A protein surface that mixes acidic side chains with exposed hydrophobic ones poses an awkward problem: a binder has to cover the greasy parts without stranding carboxylates away from water. The site here, on a DUF1797 domain-containing protein from Lactobacillaceae, was such a surface, and the binder was a nanobody. All structures and outcomes below were computed, and none was measured in an experiment.

The target sequence: MTKSKLMGILNRLIAMLEDESGVEQNRRFEKDGNVACQVTLSQDKETWQLEEYQNNETFSFDDVDLVAIEVYDLLFDN

The starting nanobody: EVQLVESGGGLVQPGGSLRLSCAASGFTRGIRFVSWVRQAPGKGLEWIGRIENEDLIEYNPSLESLVTISRDNSKNTLYLQMNSLRAEDTATYYCAREGYISSRNYLAGLAYWGQGTTVTVSS

Predicted structure:
Amino acid sequence: MTKSKLMGILNRLIAMLEDESGVEQNRRFEKDGNVACQVTLSQDKETWQLEEYQNNETFSFDDVDLVAIEVYDLLFDN
Amino acid sequence: EVQLVESGGGLVQPGGSLRLSCAASGFTRGIRFVSWVRQAPGKGLEWIGRIENEDLIEYNPSLESLVTISRDNSKNTLYLQMNSLRAEDTATYYCAREGYISSRNYLAGLAYWGQGTTVTVSS
């Protein structure tokens, strides 16, 4: 069975939204054995932060779809 | 640090075309999360479009048929191609980098602005 790469990313991000522990959620994504980025969801679940490790850049988003697309680009679009 | 400089503005006749350039530096993976925005004299800011990455460019629906955004990473330059220009397209055009990328307010997160380039559409 072939899985969508983007669906895999989205499933991990949606799990952050669905977490009800009240703890700030983060997920690390790896490329070629190295951490490529870290996604953090704010406690109020309104803001996503994406830290891009190779670029040393950080962006904020208000839309999980935009985050997923950027993560996909970092992992799979060289 | 990110730096953006617009150029290519000038006087153009109605119905004409013009390509604006946004020279960018400080980008390591190519130009990303940069918007074109314009401001007509005496008016507020109008968002034209945004390049998020090579595969995703978004446009203001009311302008989508008139403009095309593209980039040339070998020149670190973002372009705005405008066609069928009208007097109402007279404005100062800016490129600006977003620090907060919003799908609900395309102007809210613009943090780094160029100085602008002026386009005048007139007979």
């Amino acid at each position: 069975m072939t899985k969508s790469k983007l669906m895999g990313i989205l499933n991990r991000l949606i799990a952050m939204l669905e977490d009800e522990s009240g703890v700030e959620q983060n997920r690390r994504f790896e490329k070629d054995g190295n951490v490529a980025c870290q996604v953090t969801l704010s406690q109020d679940k309104e803001t996503w932060q994406l830290e891009e490790y190779q670029n040393n850049e950080t962006f904020s988003f208000d839309d999980v779809d935009l985050v997923a697309i950027e993560v996909y680009d970092l992992l799979f679009d060289n | 640090e990110v730096q953006l400089v617009e150029s290519g503005g000038g006087l153009v006749q109605p119905g004409g075309s013009l390509r604006l350039s946004c020279a960018a530096s400080g980008f390591t993976r190519g130009i990303r999360f940069v918007s074109w925005v314009r401001q007509a004299p005496g008016k507020g800011l109008e968002w034209i479009g945004r390049i998020e990455n090579e595969d995703l460019i978004e446009y203001n629906p009311s302008l989508e048929s008139l403009v095309t955004i593209s980039r040339d990473n070998s020149k670190n330059t973002l372009y705005l191609q405008m066609n069928s220009l009208r007097a109402e397209d007279t404005a100062t055009y800016y490129c600006a980098r977003e620090g907060y990328i919003s799908s609900r307010n395309y102007l809210a997160g613009l943090a780094y602005w160029g100085q602008g380039t002026t386009v005048t559409v007139s007979s």

Numbering is sequential along each chain. The binder's CDR3 ran along a target strand carrying Phe59, Ser60 and Phe61, while CDR1 and CDR2 met a helix bearing Leu66, Ile69, Glu70 and Asp73. Each mutant was compared with the reference, the best design so far, initially the starting nanobody.

The first mutant, R97F, replaced a CDR3 arginine that formed a salt bridge with target Glu57 and rested against Phe59. Predicted affinity hardly moved. The phenylalanine kept the Phe59 contact, so either the bridge was worth little or aromatic packing made up for it.

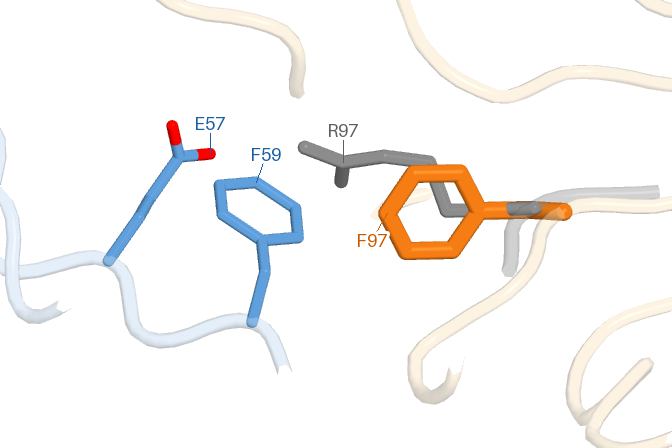
R97F beside target Glu57 and Phe59, with the old side chain in gray, the new one in orange and target residues in blue. These views use one predicted model apiece and draw its polar contacts as dashes; a bond that most other predictions lack is treated as absent in the text.

R32N shortened and neutralized a CDR1 arginine that paired with target Glu52, Glu57 and Glu70. Predicted affinity fell, and the binder could not be placed reliably. Asparagine probably lacked the charge and reach to serve this acidic cluster.

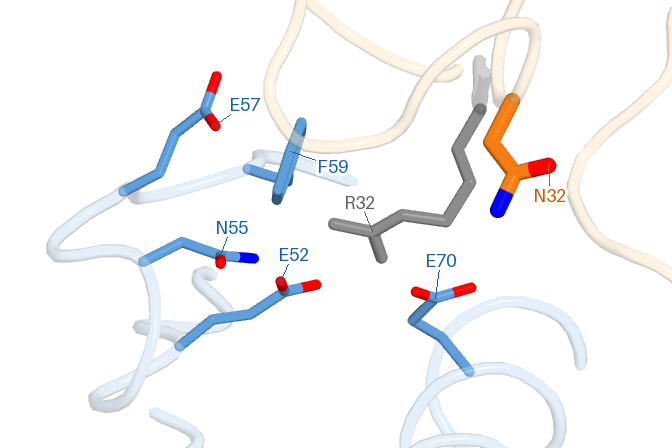
R32N among target Glu52, Asn55, Glu57, Phe59 and Glu70.

N53F+S103K+Y106G changed an asparagine that grazed the target helix, a serine hydrogen-bonded to target Asp62 and Asp63, and a tyrosine with no lasting contact. This mutant was expected to be a weaker binder. Its pose was uncertain, and no single mutation could be blamed.

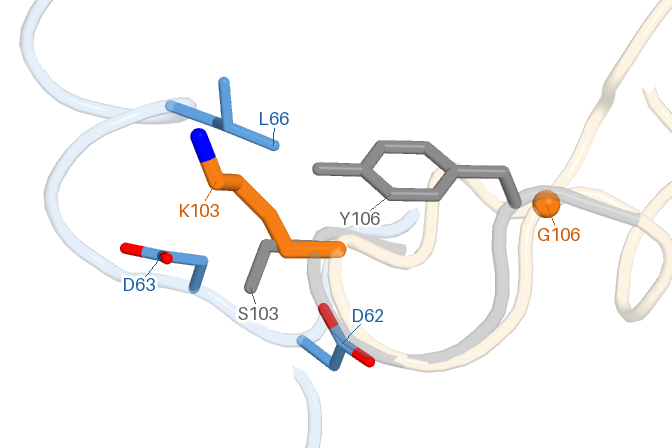
S103K and Y106G with target Asp62, Asp63 and Leu66.

S103K alone removed the hydroxyl that bonded to target Asp63. Predicted affinity held steady. Lysine preserved the backbone bond to Asp62 and lay against Asp63 and Leu66. Elsewhere, binder Arg29 switched its salt bridge from target Asp73 to Glu52, and binder Asn53 bonded to Asp73. The previous loss therefore probably involved N53F or Y106G.

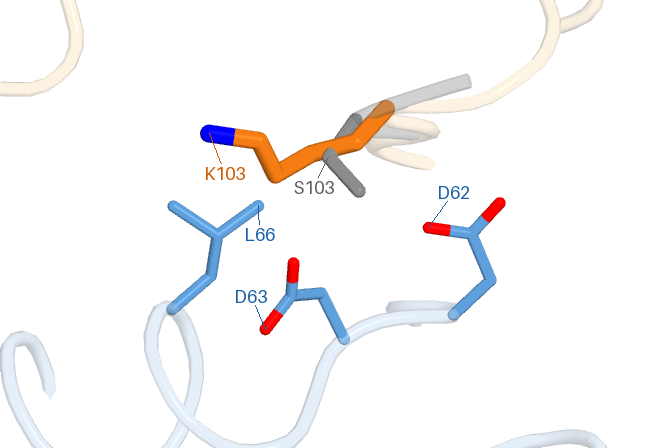
S103K near target Asp62, Asp63 and Leu66.

F33G+N53F took away a CDR1 ring that touched target Phe59, Phe61 and Glu70, and added one where Asn53 skimmed the helix. The modelled interface deteriorated sharply, leaving no dependable pose. Glycine may have opened a cavity, or the new ring may have crowded the helix.

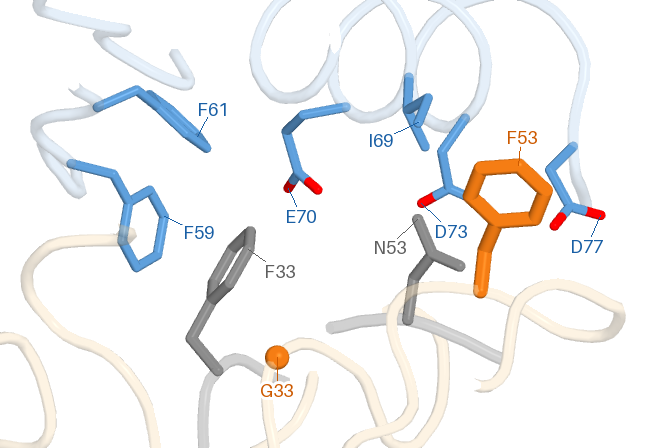
F33G and N53F with target Phe59, Phe61, Ile69, Glu70, Asp73 and Asp77.

R97V+I101Q+S102E altered the partner of target Glu57, an isoleucine nestled against Phe59 and Phe61, and a serine bonded to Asp62. Predicted affinity dropped steeply. There was no trustworthy pose, but a polar group on the aromatic patch and an acid beside Asp62 were both plausible liabilities.

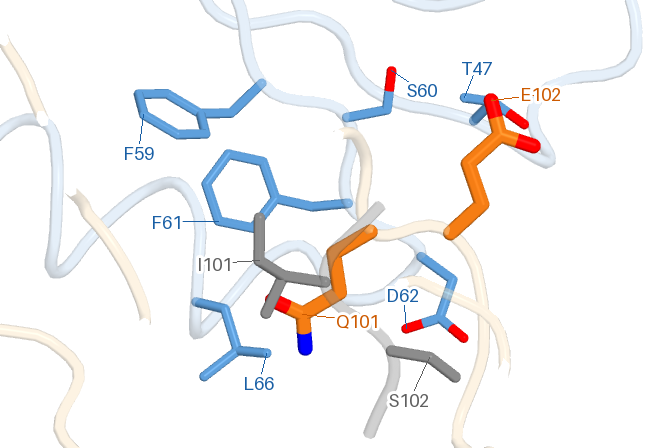
I101Q and S102E laid onto the reference pose, with target Phe59, Phe61, Asp62 and their neighbours.

R29K exchanged one base for another in CDR1, where arginine touched target Asn55 and Leu74 and paired with Asp73. The change in predicted affinity was negligible. Lysine retained these contacts, suggesting that either base could serve, although binder Thr28 lost its hydrogen bond to Asn55.

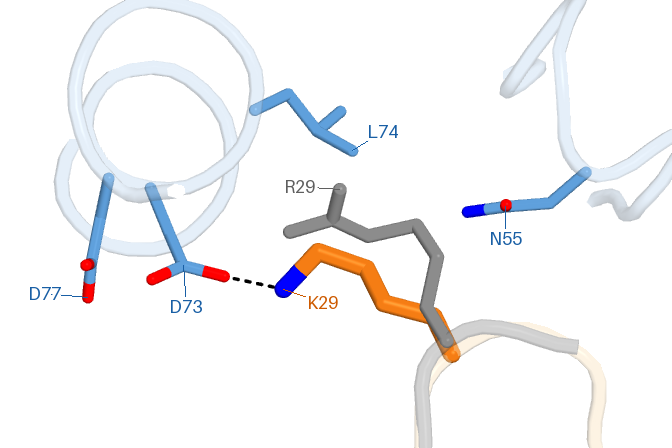
R29K with target Asn55, Asp73, Leu74 and Asp77.

R97N+S102Y replaced the arginine paired with target Glu57 and the serine bonded to Asp62. The result was expected to be a much weaker binder, and its placement was unresolved. Since position 97 had already tolerated losing its charge, tyrosine's bulk was a reasonable suspect, though asparagine may also have sacrificed packing.

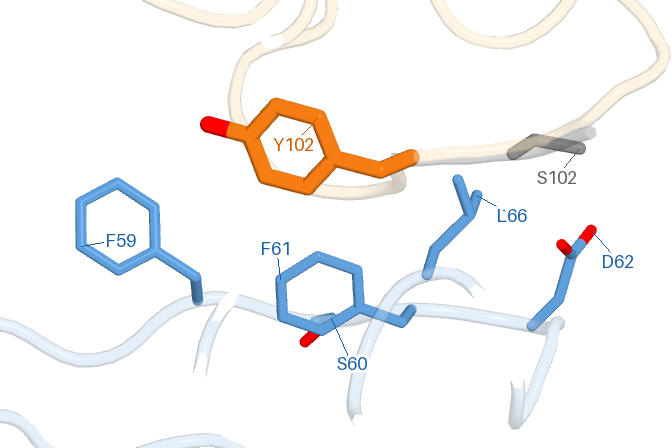
S102Y beside target Phe59, Ser60, Phe61, Asp62 and Leu66.

R97W put an indole where arginine met target Glu57 and Phe59. Predicted affinity stayed about level. Tryptophan leaned on Phe59, while binder Tyr100 lost contact with target Asp62. As with R97F, a large side chain covering Phe59 seemed sufficient.

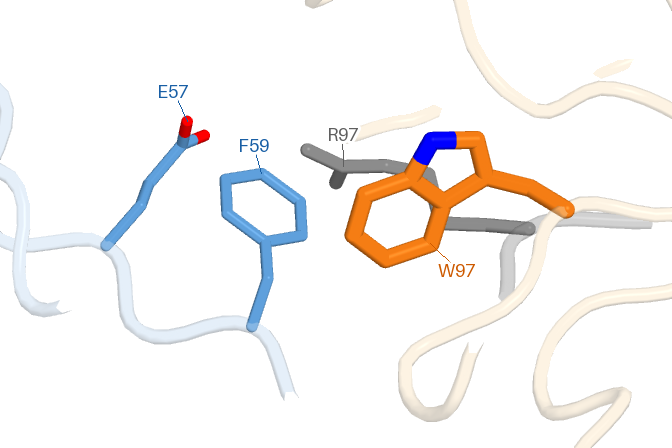
R97W with target Glu57 and Phe59.

R97K+E98K+S103T combined conservative swaps opposite target Glu57 and Asp63 with a charge reversal at Glu98, which only brushed target Phe59. Predicted affinity decreased greatly, and no convincing pose emerged. The old contacts did not explain this, though the reversal might have disturbed the shape of CDR3.

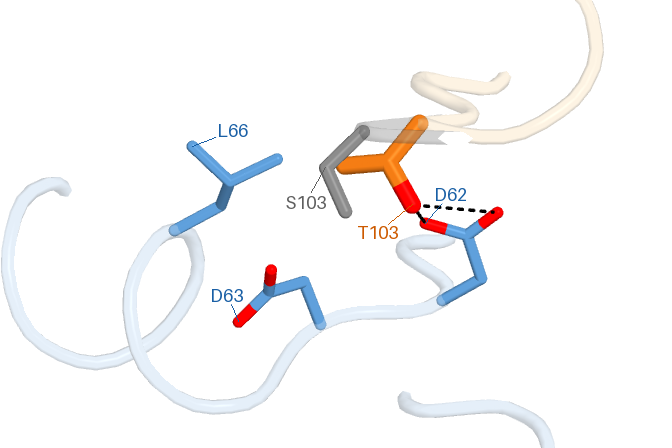
S103T with target Asp62, Asp63 and Leu66.

R32Y+Y100F replaced the arginine facing the target's glutamate cluster and removed the hydroxyl from a tyrosine lying over target Ser60 and Asp62. The modelled interface deteriorated, and the pose became uncertain. Losing the charge at position 32 would fit the R32N result, but Y100F was not tested separately.

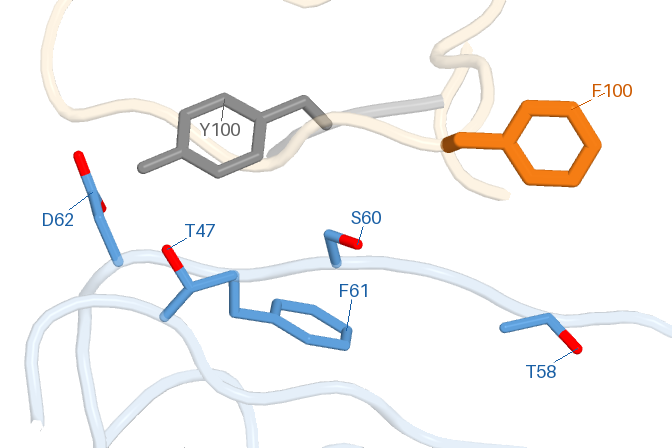
Y100F laid onto the reference pose, with target Thr47, Thr58, Ser60, Phe61 and Asp62.

E52L changed the binder's own Glu52, a CDR2 residue in marginal contact with target Leu66. Predicted affinity rose sharply, and this mutant became the reference. Leucine also made only glancing contact, so new packing did not explain the gain. Removing a negative charge near an acidic target, beside a hydrophobic residue, may have eased repulsion or the cost of shedding water.

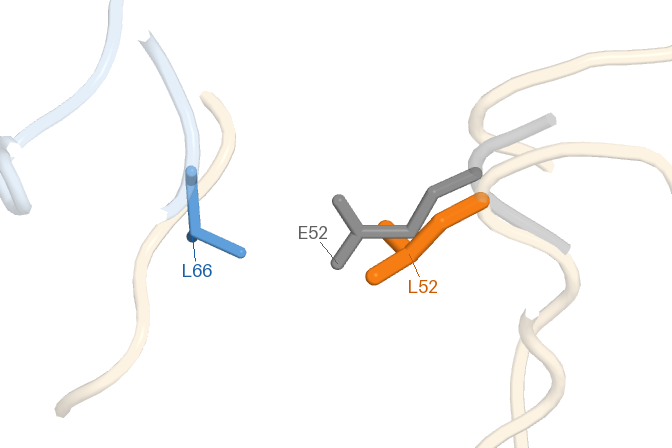
E52L next to target Leu66.

On that background, F33W+I101L enlarged one residue and reshaped another, both touching target Phe59 and Phe61. Predicted affinity decreased. Leucine kept the isoleucine's contacts, and tryptophan even added contact with Leu66 and a hydrogen bond to Glu70. However, binder Arg32 left target Glu52, Glu57 and Phe59 for Asp73, so the larger ring may have displaced a useful neighbour.

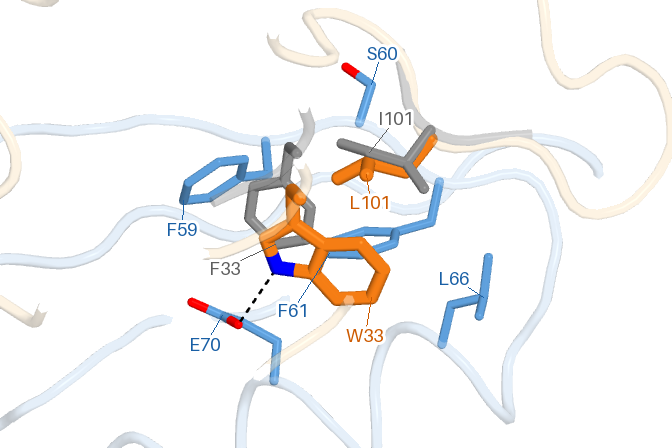
F33W and I101L with target Phe59, Ser60, Phe61, Leu66 and Glu70.

F33L+G99K trimmed the ring that met target Phe59, Phe61 and Glu70, and gave a side chain to a glycine whose backbone bonded to Ser60. The modelled interface improved, and both mutations were carried forward. Leu33 still touched Phe59 and Glu70. Lys99 kept the backbone bond, paired with target Glu57, bonded to the Thr58 backbone and lay against Phe59, while binder Arg32 gave up Glu57 and Phe59. Either the smaller hydrophobe or the lysine's contacts could have supplied the gain.

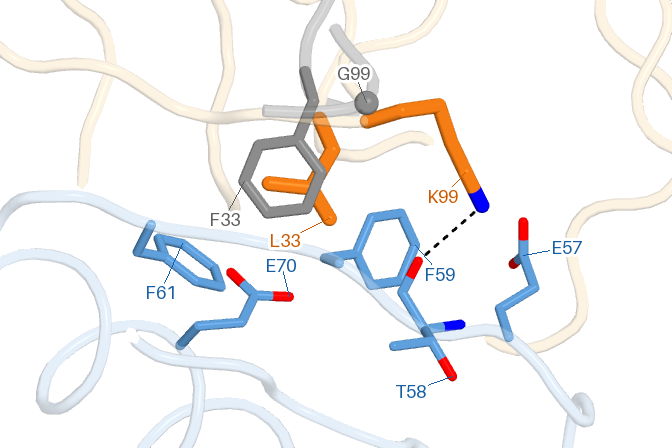
F33L and G99K with target Glu57, Thr58, Phe59, Phe61 and Glu70.

L56F+E98I+K99Q changed a CDR2 leucine resting on target Ile69, the glutamate at the fringe of Phe59, and the newly installed lysine. This mutant was expected to be a stronger binder and became the reference. Phe56 spanned target Leu66 and Ile69, Ile98 remained peripheral, and Gln99 kept only the backbone bond to Ser60. Binder Tyr100 gained contact with target Phe61. Broader helix coverage and the removal of another acid may have outweighed the lost lysine contacts.

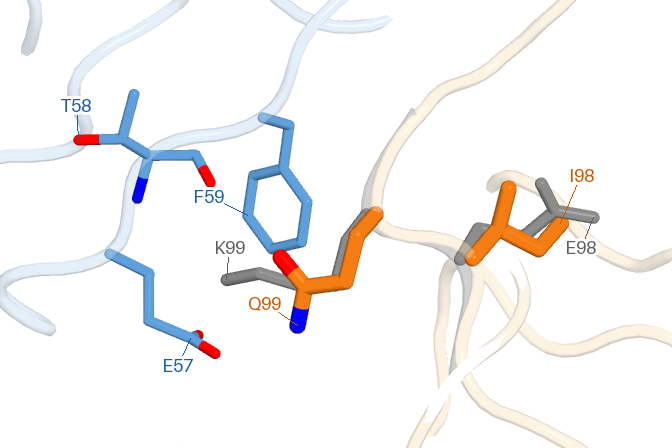
E98I and K99Q near target Glu57, Thr58 and Phe59.

R50L+I98R+S102N altered residues that skimmed target Leu66 and Phe59, along with the serine bonded to Asp62. Predicted affinity fell a long way, with no reliable pose to inspect. Every mutant that replaced Ser102 had fared badly, hinting at a tight fit there, although each carried other mutations too.

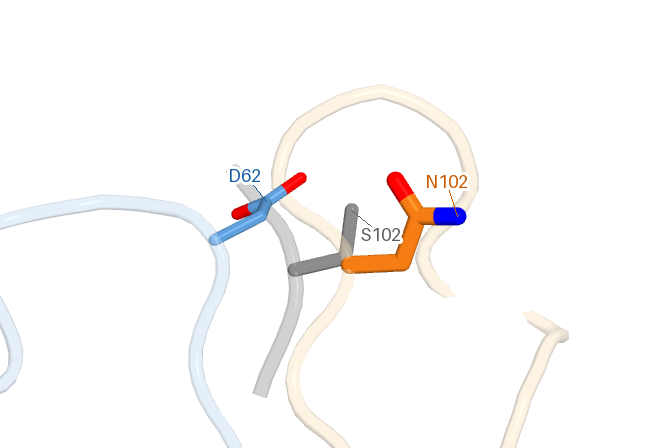
S102N beside target Asp62.

Y100H put a smaller ring where tyrosine covered target Ser60, Phe61 and Asp62. Predicted affinity was essentially unchanged, so the reference stood. Histidine stayed against Ser60 and Phe61, and a hydrogen bond to Ser60 perhaps offset the lost Asp62 contact.

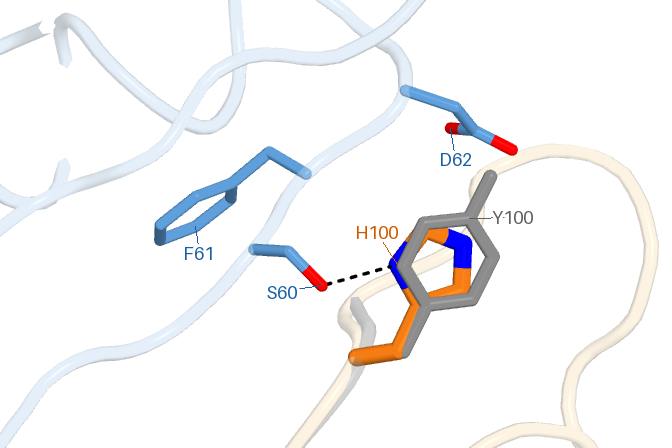
Y100H with target Ser60, Phe61 and Asp62.

S103T added a methyl group to the serine bonded to target Asp62 and Asp63. The mutant was expected to bind about as well as the reference and was not kept. Threonine held on to Asp62 and lost the hydrogen bond to Asp63, while both it and binder Leu52 settled against target Leu66, apparently an even trade.

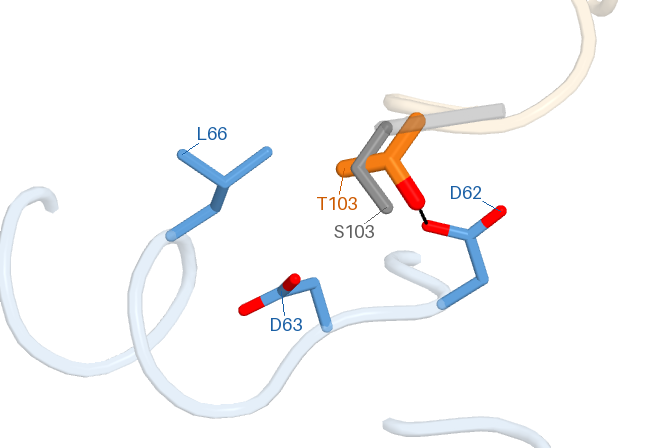
S103T alongside target Asp62, Asp63 and Leu66.

The best design overall was the one produced by L56F+E98I+K99Q. It differed from the start by F33L+E52L+L56F+E98I+G99Q, with far higher predicted affinity and a confidently modelled interface.

Its sequence: EVQLVESGGGLVQPGGSLRLSCAASGFTRGIRLVSWVRQAPGKGLEWIGRILNEDFIEYNPSLESLVTISRDNSKNTLYLQMNSLRAEDTATYYCARIQYISSRNYLAGLAYWGQGTTVTVSS

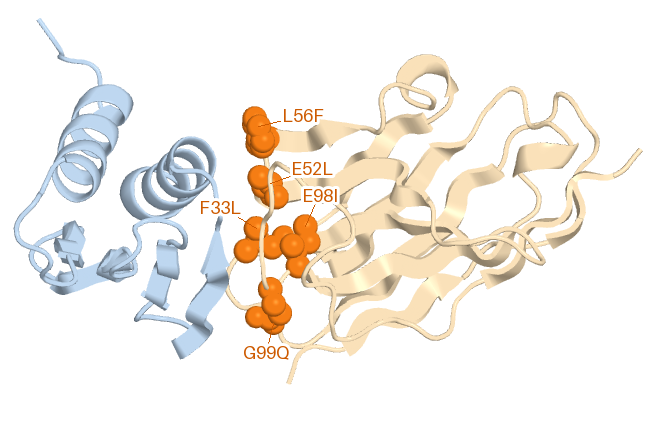
The final complex, with the target in pale blue, the binder in pale orange and the side chains that differ from the start as orange spheres.

Against this target, the predictions favored a CDR3 that paired its backbone with target Ser60 and Asp62 through binder positions 99 and 101. Ile101 covered the target's phenylalanines, while Ser102, Ser103 and Arg104 engaged the aspartate loop. In CDR1, they favored arginine at 32 facing the glutamate cluster and a moderately sized hydrophobe at 33, with either base accepted at 29. In CDR2, leucine over glutamate at 52 was the clearest single preference. Phenylalanine at 56 and isoleucine at 98 were supported only as part of a combination.

There was latitude at binder position 97 for large side chains that reached target Phe59, at 100 for histidine, and at 103 for lysine or threonine. The predictions argued against an acid at 52 and against giving up Arg32. Less certainly, because the mutations came in groups, they also disfavored glycine or tryptophan at 33, phenylalanine at 53, a base at 98, glutamine at 101 and side chains larger than serine at 102.